# Designing a minibinder against a Nocardia nova GNAT acetyltransferase domain-containing protein

Target sequence: MDLTDVTYRRLTPADADAVRDLHAALDEHDGYYRFFGPRPKHPEYLAATISRADPDHCAVGALLAGRLIGVANYVVLADTHCAEVAMVVAHEDQQSGIGTALLTQLAAEARRHGIDRFAADIMAANSKMMQLLMDIDIPMAAHRDGPVVHVILRLDGPHE

Starting binder: ESILYDKNYIEIVKEGSDRKAALFPDSNKIALVNGDITSILLMMKLAEEVFEKVYEKKDDPEAVFKFVEERAEKFYRR

Predicted starting complex, target first:
């Protein structure tokens, strides 16, 4: 098995600047890709929110040589068993594997906290996201509403 | 732009149904869809031995749909 140089860890508030820098790169580089959710209006507040470690927030980062190259996070919704998920990943040719790993690790964290569903919206034209959804081992449902696909990932879903 | 993704799968249709079932032998996954992959009622991975049992019945649409629809019902009930 080839070793990867990418490592994964839970993020803390100390990572807020790196999260901000990653999100700022979305507009400047074709290799950066947001898989879920819209571009944030206030990226500095979003970075602080993403890196919070309270029970309603969780983030996992992908690091390459100490550099943050991807983040997946959830925020618990009013239905405390459901969380909205967002993800940003760089290095797109490698990112279907990185995105899958980020989401898988985030799901493990969510399960430990009693969350049984992730909710997300994606643009229907986002073919890389459809590939990620086809590759992930989390049971899913999707429903298209015009240009948007609403996705539910069941973290407590059936297994056989 | 298309959101459909080329994958190796066997599509199973049942007369009188708007739904389709799909079997993905490369990944041991099943799906129940309404129309196309942008309206997925269920997609899940099965244990290898369970998938092989369903795959053996791929020429019997009623058996496949019974299997997949039963799992979709459990998915939504939880």
């Amino acid at each position: 098995m080839d070793l990867t140089d990418v490592t994964y860890r839970r993020l803390t508030p100390a990572d807020a600047d790196a999260v901000r820098d990653l999100h700022a790169a979305l507009d400047e580089h074709d290799g950066y890709y947001r898989f879920f959710g819209p571009r944030p209006k206030h990226p500095e507040y979003l970075a602080a929110t993403i890196s919070r470690a309270d029970p309603d927030h969780c983030a996992v980062g992908a690091l390459l040589a100490g550099r943050l190259i991807g983040v997946a996070n959830y925020v618990v919704l009013a239905d405390t068993h459901c969380a909205e998920v967002a993800m940003v990943v760089a290095h797109e040719d490698q990112q279907s594997g990185i995105g899958t790993a980020l989401l898988t690790q985030l799901a493990a964290e969510a399960r430990r906290h009693g969350i049984d569903r992730f909710a997300a919206d994606i643009m229907a034209a986002n073919s890389k996201m459809m590939q990620l959804l086809m590759d992930i081992d989390i049971p899913m449902a999707a429903h298209r509403d015009g240009p948007v696909v609403h996705v539910i990932l069941r973290l407590d879903g059936p297994h056989e | 732009e298309s959101i459909l993704y080329d994958k190796n799968y066997i599509e199973i249709v049942k007369e009188g149904s708007d739904r389709k079932a799909a079997l993905f032998p490369d990944s041991n996954k099943i799906a129940l869809v309404n129309g196309d992959i942008t309206s997925i009622l269920l997609m899940m991975k099965l244990a290898e031995e369970v998938f092989e049992k369903v795959y053996e019945k791929k020429d019997d649409p009623e058996a496949v749909f019974k299997f997949v629809e039963e799992r979709a019902e459990k998915f939504y009930r939880r």

All structures and binding outcomes here were computed, not measured.

## Around target Met134 and Met140

The first candidate changed binder lysine 7 to tyrosine and methionine 43 to isoleucine. Both had rested on target Met134. Lys7 also formed a salt bridge with target Asp135, while Met43 met target Met140 through side chain and backbone. Predicted affinity was lower, so the starting design remained the incumbent. Tyr7 hydrogen-bonded to Asp135, but the pose shifted: Ile43 paired with target Ala142, and binder Thr38 and Ile40 lost their backbone bonds. That slip in strand register probably cost binding.

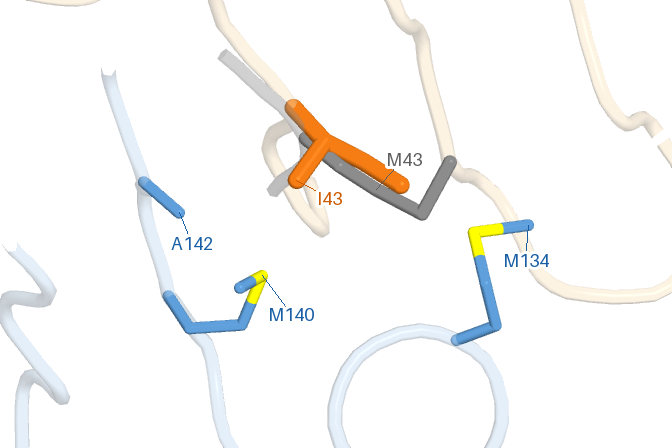
Methionine 43 to isoleucine by target Met134, Met140 and Ala142, with the old side chain gray, the new one orange and target residues blue. Dashes in these pictures mark polar contacts in a single prediction; the description keeps to bonds found in a majority of the models.

Next came binder isoleucine 40 to valine and phenylalanine 75 to tyrosine. Ile40 had paired its backbone with target Ala142, and Phe75 had covered target Pro139, Met140, Ala141, Arg154 and Pro158. Predicted affinity fell sharply, and no reliable complex emerged. A smaller strand residue or a hydroxyl on a largely nonpolar patch could have been responsible.

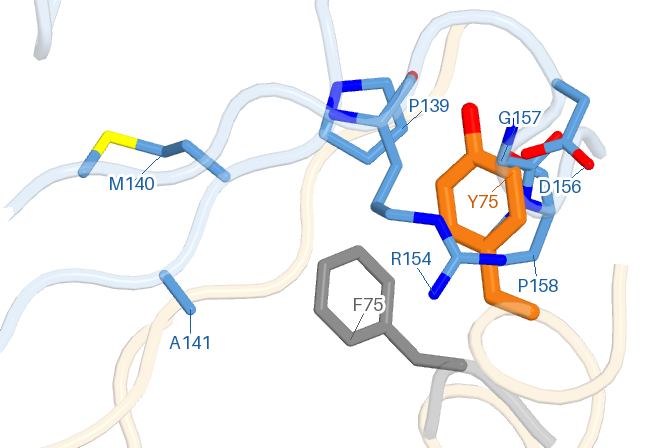
Phenylalanine 75 to tyrosine, overlaid on the earlier pose near target Pro139, Ala141 and Arg154.

Binder isoleucine 3 to leucine was paired with methionine 43 to isoleucine. Ile3 had lain against target Ala124 and Met130, and Met43 against target Met134 and Met140. This candidate was far inferior by the score. Its placement was uncertain, leaving no contacts to explain the effect of such mild mutations.

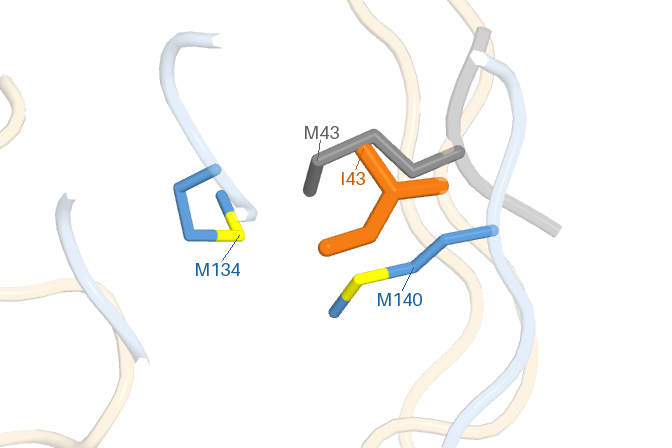
Methionine 43 to isoleucine beside target Met134 and Met140.

Another candidate changed binder lysine 7 to arginine and phenylalanine 67 to aspartate. Lys7 had reached target Met134 and Asp135, whereas Phe67 only grazed target Glu160. Predicted affinity was much lower, with no dependable pose. Arginine preserved the charge, but aspartate may have destabilized the binder's helix or repelled Glu160.

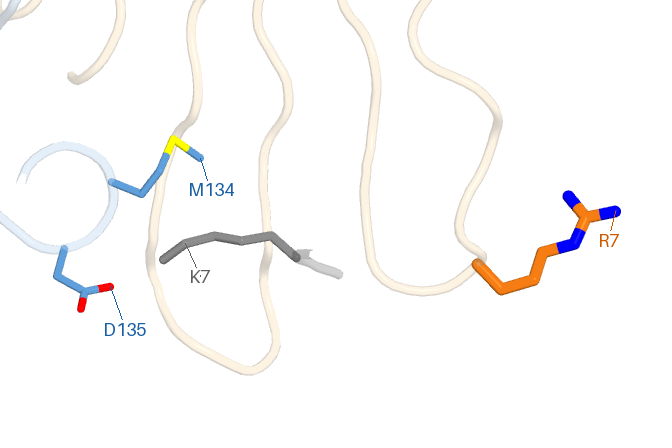
Lysine 7 to arginine, overlaid on the earlier pose by target Met134 and Asp135.

Binder methionine 43 to glutamine came with arginine 78 to phenylalanine. Met43 had contacted target Met134 and Met140, and Arg78 had hydrogen-bonded to target Arg154 and Asp156, despite sharing the former's charge. The score ranked the pair far inferior, and docking was unresolved. An amide may have suited the methionines poorly, though the mutations were not separated.

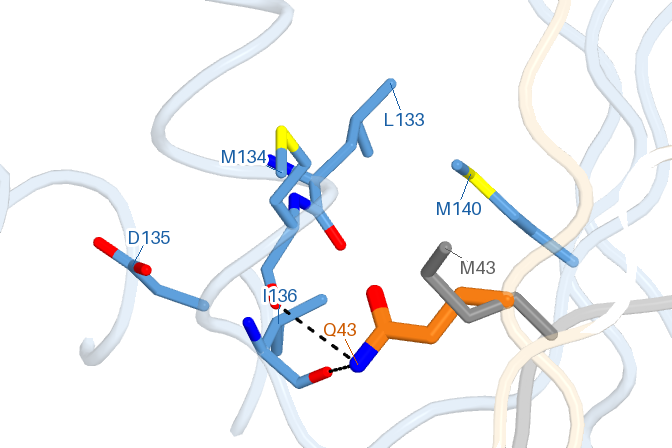
Methionine 43 to glutamine near target Met134, Ile136 and Met140.

Four binder mutations followed: tyrosine 5 to phenylalanine, lysine 7 to arginine, leucine 42 to phenylalanine and lysine 45 to glutamine. Tyr5 and Leu42 had brushed target Gln131 and Met140, respectively, while the lysines formed salt bridges with target Asp135 and Asp137. Predicted affinity dropped steeply, without a credible binding mode. Losing the charge that faced Asp137 was one plausible cause.

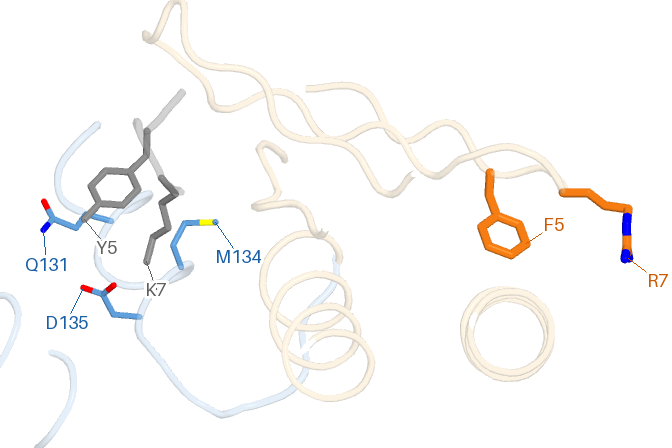
Tyrosine 5 to phenylalanine and lysine 7 to arginine, overlaid on the earlier pose by target Gln131, Met134 and Asp135.

Binder isoleucine 3 to valine and methionine 43 to serine altered the residues lying on target Ala124 and Met130, and on target Met134 and Met140. The result was greatly inferior by the score and could not be placed reliably. Both side chains shrank, probably burying less nonpolar surface.

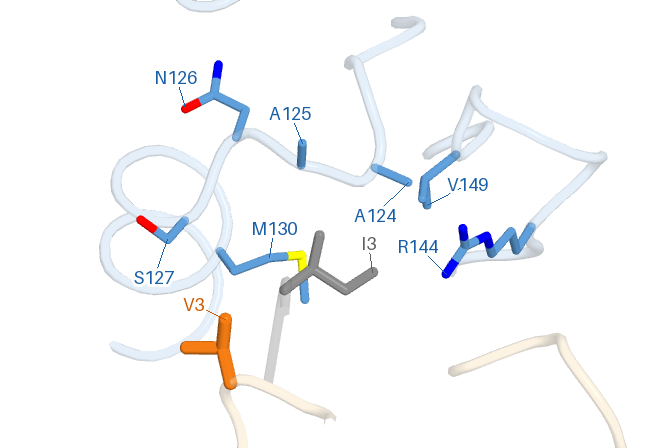
Isoleucine 3 to valine, overlaid on the earlier pose near target Ala124, Met130 and Val149.

Binder lysine 7 to leucine was combined with phenylalanine 75 to glutamate. Lys7 had paired with target Asp135, and Phe75 had covered the patch around target Pro139. Predicted affinity was far lower, and the pose was doubtful. Removing a salt bridge while putting a charge on nonpolar surface offered two possible reasons.

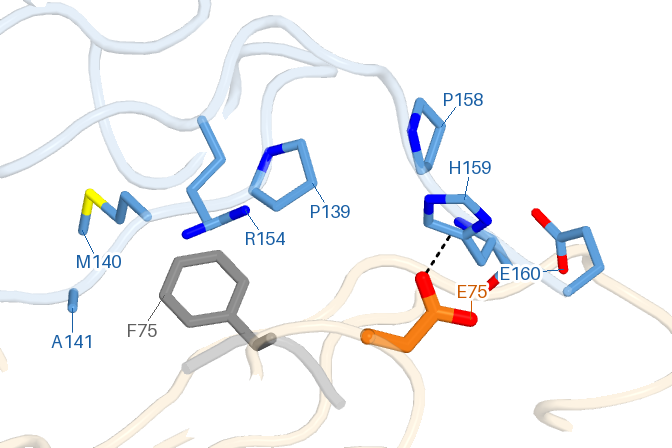
Phenylalanine 75 to glutamate near target Pro139, Ala141 and Arg154.

The next candidate carried binder lysine 7 to tyrosine and leucine 41 to isoleucine. Lys7 had contacted target Met134 and Asp135, and Leu41 had skimmed target Ala141. Predicted affinity was higher, and this became the incumbent. Tyr7 lay on Met134 without the salt bridge, while Ile41 lightly touched target Met140 and Ala141. The ring may have suited the methionine, or the beta-branched isoleucine may have steadied the strand. Tyr7 had also appeared in the first candidate, so its partner mutation evidently mattered.

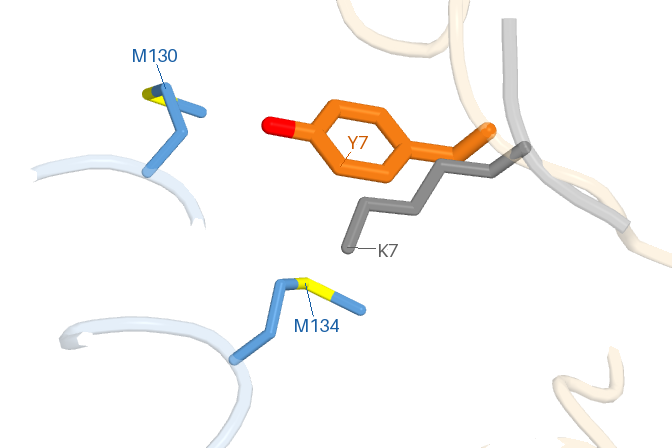
Lysine 7 to tyrosine by target Met130 and Met134, with the old binder overlaid on the new pose.

## The target strand and the Pro139 loop

On this incumbent, binder serine 2 to tryptophan accompanied serine 39 to asparagine. Ser2 had just reached target Arg144, and Ser39 target Ala142 and His143. The candidate was inferior by the score. Trp2 settled against target Ala124, Met130 and Val149, and Asn39 hydrogen-bonded to His143, gains that did not explain the decline.

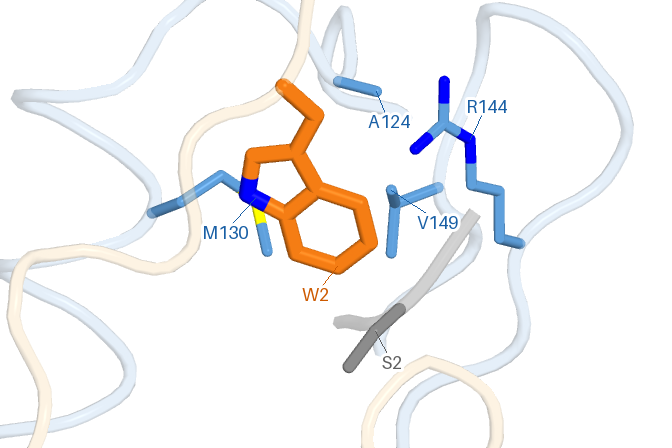
Serine 2 to tryptophan by target Ala124, Met130 and Val149, with the old binder overlaid on the new pose.

Binder methionine 43 to isoleucine was then tried with phenylalanine 75 to arginine. Met43 had contacted target Met134 and Met140, and Phe75 had rested on target Pro139. Predicted affinity went down. Ile43 kept the methionine's contacts, but Arg75 merely brushed Pro139 and the target's tail. The loss of ring packing was the likelier cause.

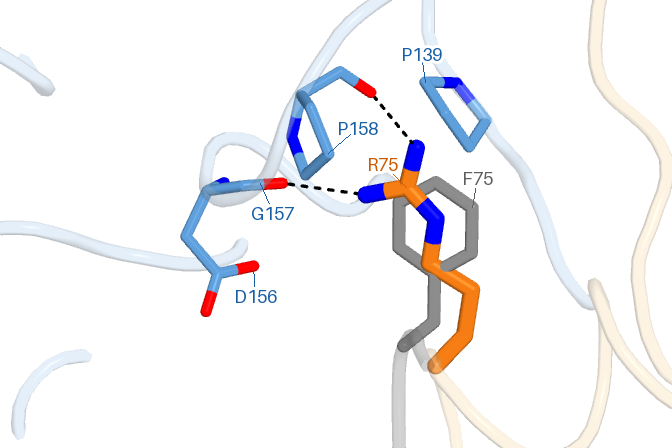
Phenylalanine 75 to arginine near target Pro139, Asp156, Gly157 and Pro158.

Binder threonine 38 to valine came with phenylalanine 67 to methionine. Thr38 had shared a backbone hydrogen bond with target Arg144, and Phe67 had sat at the margin of target Glu160. Much lower predicted affinity followed, with no trustworthy pose. Valine could make the same backbone bond, so the old contacts offered little explanation.

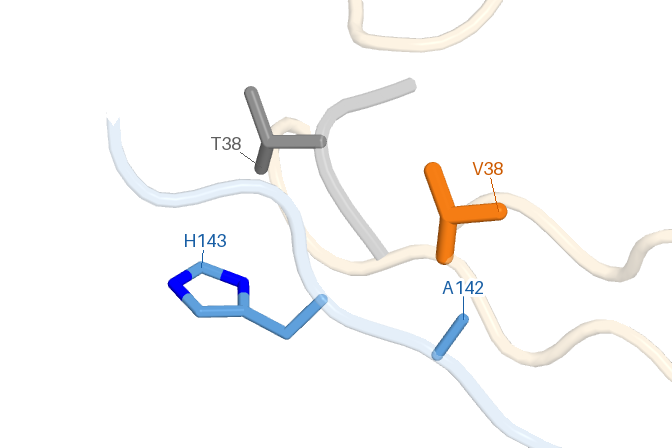
Threonine 38 to valine, overlaid on the earlier pose by target Ala142 and His143.

Another pair was binder serine 2 to aspartate and methionine 44 to glutamate. Ser2 had grazed target Arg144, while Met44 had leaned on target Pro139. By the score it was far inferior, and the complex was ill defined. Glutamate may have sacrificed proline packing while bringing negative charge near target Asp137 and Glu160.

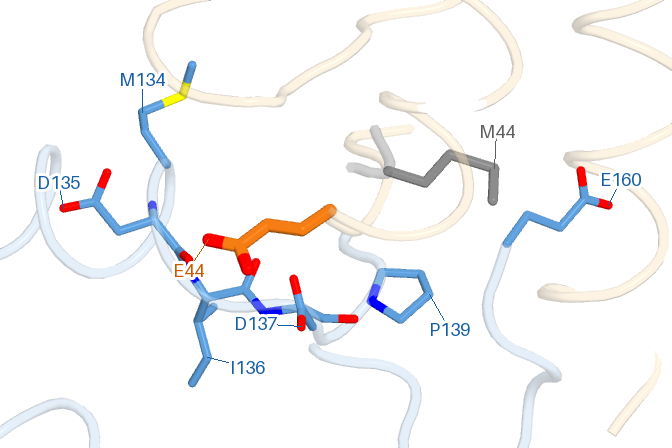
Methionine 44 to glutamate, overlaid on the earlier pose near target Asp137, Pro139 and Glu160.

Binder isoleucine 3 to alanine was joined by leucine 42 to glycine. Ile3 had no consistent target contact in this incumbent, and Leu42 only skimmed target Pro139 and Met140. Predicted affinity fell a long way, and no pose was convincing. With so little direct contact at stake, glycine may have loosened the binder's strand.

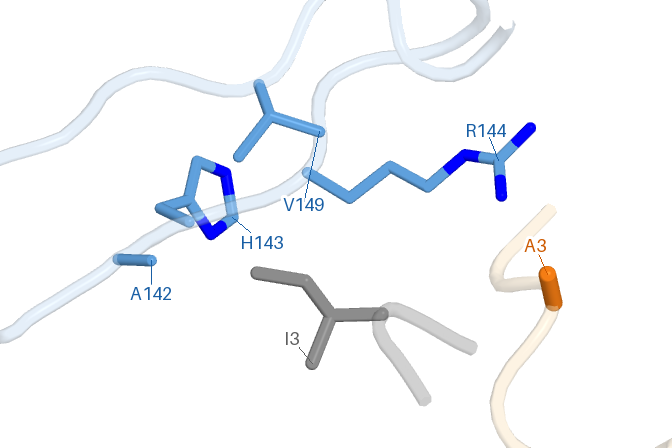
Isoleucine 3 to alanine, overlaid on the earlier pose near target Ala142, Arg144 and Val149.

## Target Glu160 and the paired strands

The next binder mutations were isoleucine 3 to leucine, alanine 47 to serine, valine 50 to lysine and lysine 74 to glutamate. Ile3 had lacked a stable contact, Ala47 had bonded to the backbone of target Glu160, Val50 had grazed that residue, and Lys74 had rested on target Pro158. The candidate was superior by the score and became the incumbent. Leu3 nestled against target Ala142, Arg144 and Val149, Ser47 kept the backbone bond, and Lys50 formed a salt bridge with Glu160. The added packing and charge pairing probably outweighed Glu74's looser contact with Pro158 and binder Phe24's departure from target Met134, although no mutation was isolated.

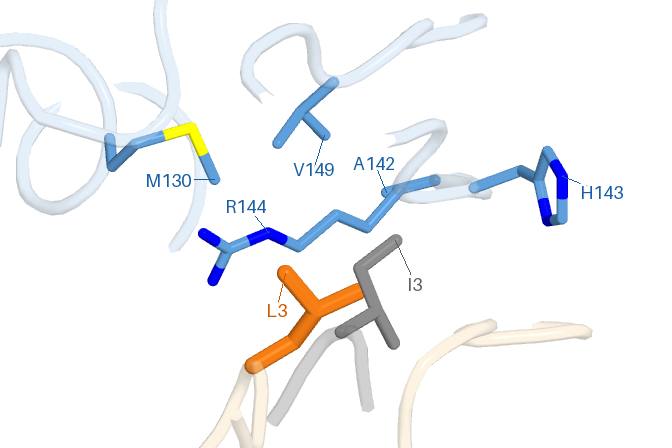
Isoleucine 3 to leucine near target Ala142, Arg144 and Val149.

Binder tyrosine 7 to asparagine, isoleucine 40 to glycine, isoleucine 41 to glycine and leucine 46 to lysine were tested together. On the target, Tyr7 had by then engaged Gln131, Met134 and Asp135, and Ile40 had engaged Met134, Met140 and Ala142. Ile41 had brushed Met140 and Ala141, and Leu46 had lain against Glu160. Predicted affinity was far lower, with no settled binding mode. Adjacent glycines probably weakened the strand, and much of the cover over Met134 was removed.

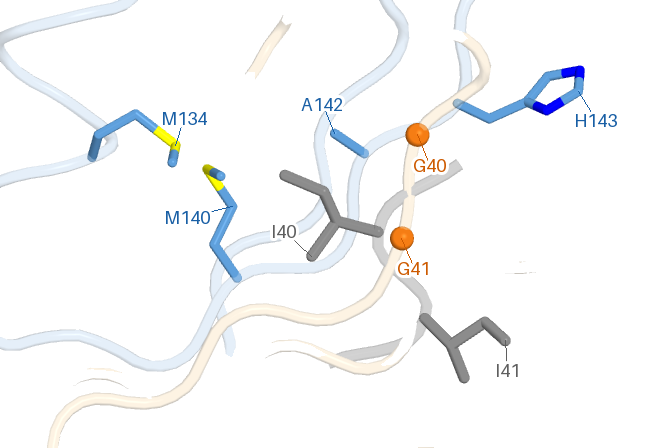
Isoleucine 40 to glycine and isoleucine 41 to glycine by target Met134, Met140, Ala142 and His143.

Binder arginine 19 to tyrosine was paired with methionine 43 to isoleucine. Arg19 had no persistent target contact, while Met43 still met target Met134 and Met140. Predicted affinity rose, giving a new incumbent. Tyr19 made no steady contact either, and Ile43 retained only Met140, including the backbone bond. Binder Glu1 gained a hydrogen bond to target Arg144, while binder Lys29 lost one to target Asp135 and binder Lys50 packed less against target Glu160. These exchanges did not clearly explain the gain. Ile43 had appeared in three inferior candidates, so its value probably depended on context.

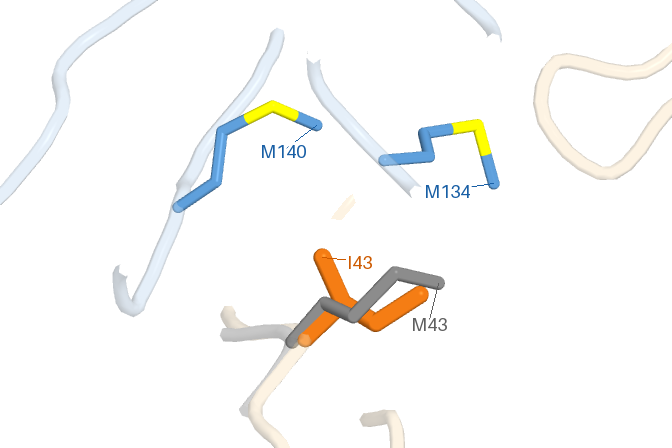
Methionine 43 to isoleucine beside target Met134 and Met140.

## What the predictions favor

That candidate was the best overall, far superior to the start by the score and with a confidently modelled interface. It carried Leu3, Tyr7, Tyr19, Ile41, Ile43, Ser47, Lys50 and Glu74.

Final binder: ESLLYDYNYIEIVKEGSDYKAALFPDSNKIALVNGDITSIILIMKLSEEKFEKVYEKKDDPEAVFKFVEERAEEFYRR

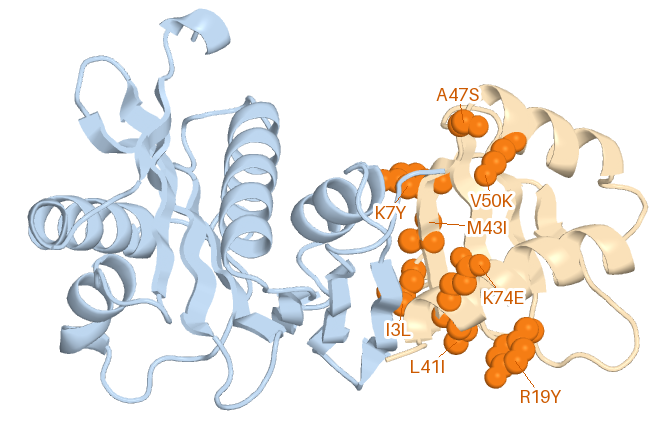
The final complex, with the target pale blue, the binder pale orange and side chains that differ from the start as orange spheres.

The predictions favored a binder strand paired in register, with Thr38, Ile40 and Ile43 bonding to the backbones of target Arg144, Ala142 and Met140. Around it they favored nonpolar and aromatic side chains: binder Leu3 on target Ala142 and Val149, binder Tyr5, Tyr7 and Ile40 over target Met134, and binder Met44 and Phe75 on target Pro139. At the acidic edge they favored positive charge, with binder Lys45 facing target Asp137, and binder Lys50 and Arg71 facing target Glu160, whose backbone paired with binder Ser47.

They disfavored candidates with glycine in the strand, smaller side chains at binder positions 3 and 40, polar ones at 43 and 44, or any tested replacement of Phe75. Because mutations always came in groups, these preferences remained inferences, and binder Leu3, Tyr7 and Ile43 each appeared in both superior and inferior candidates.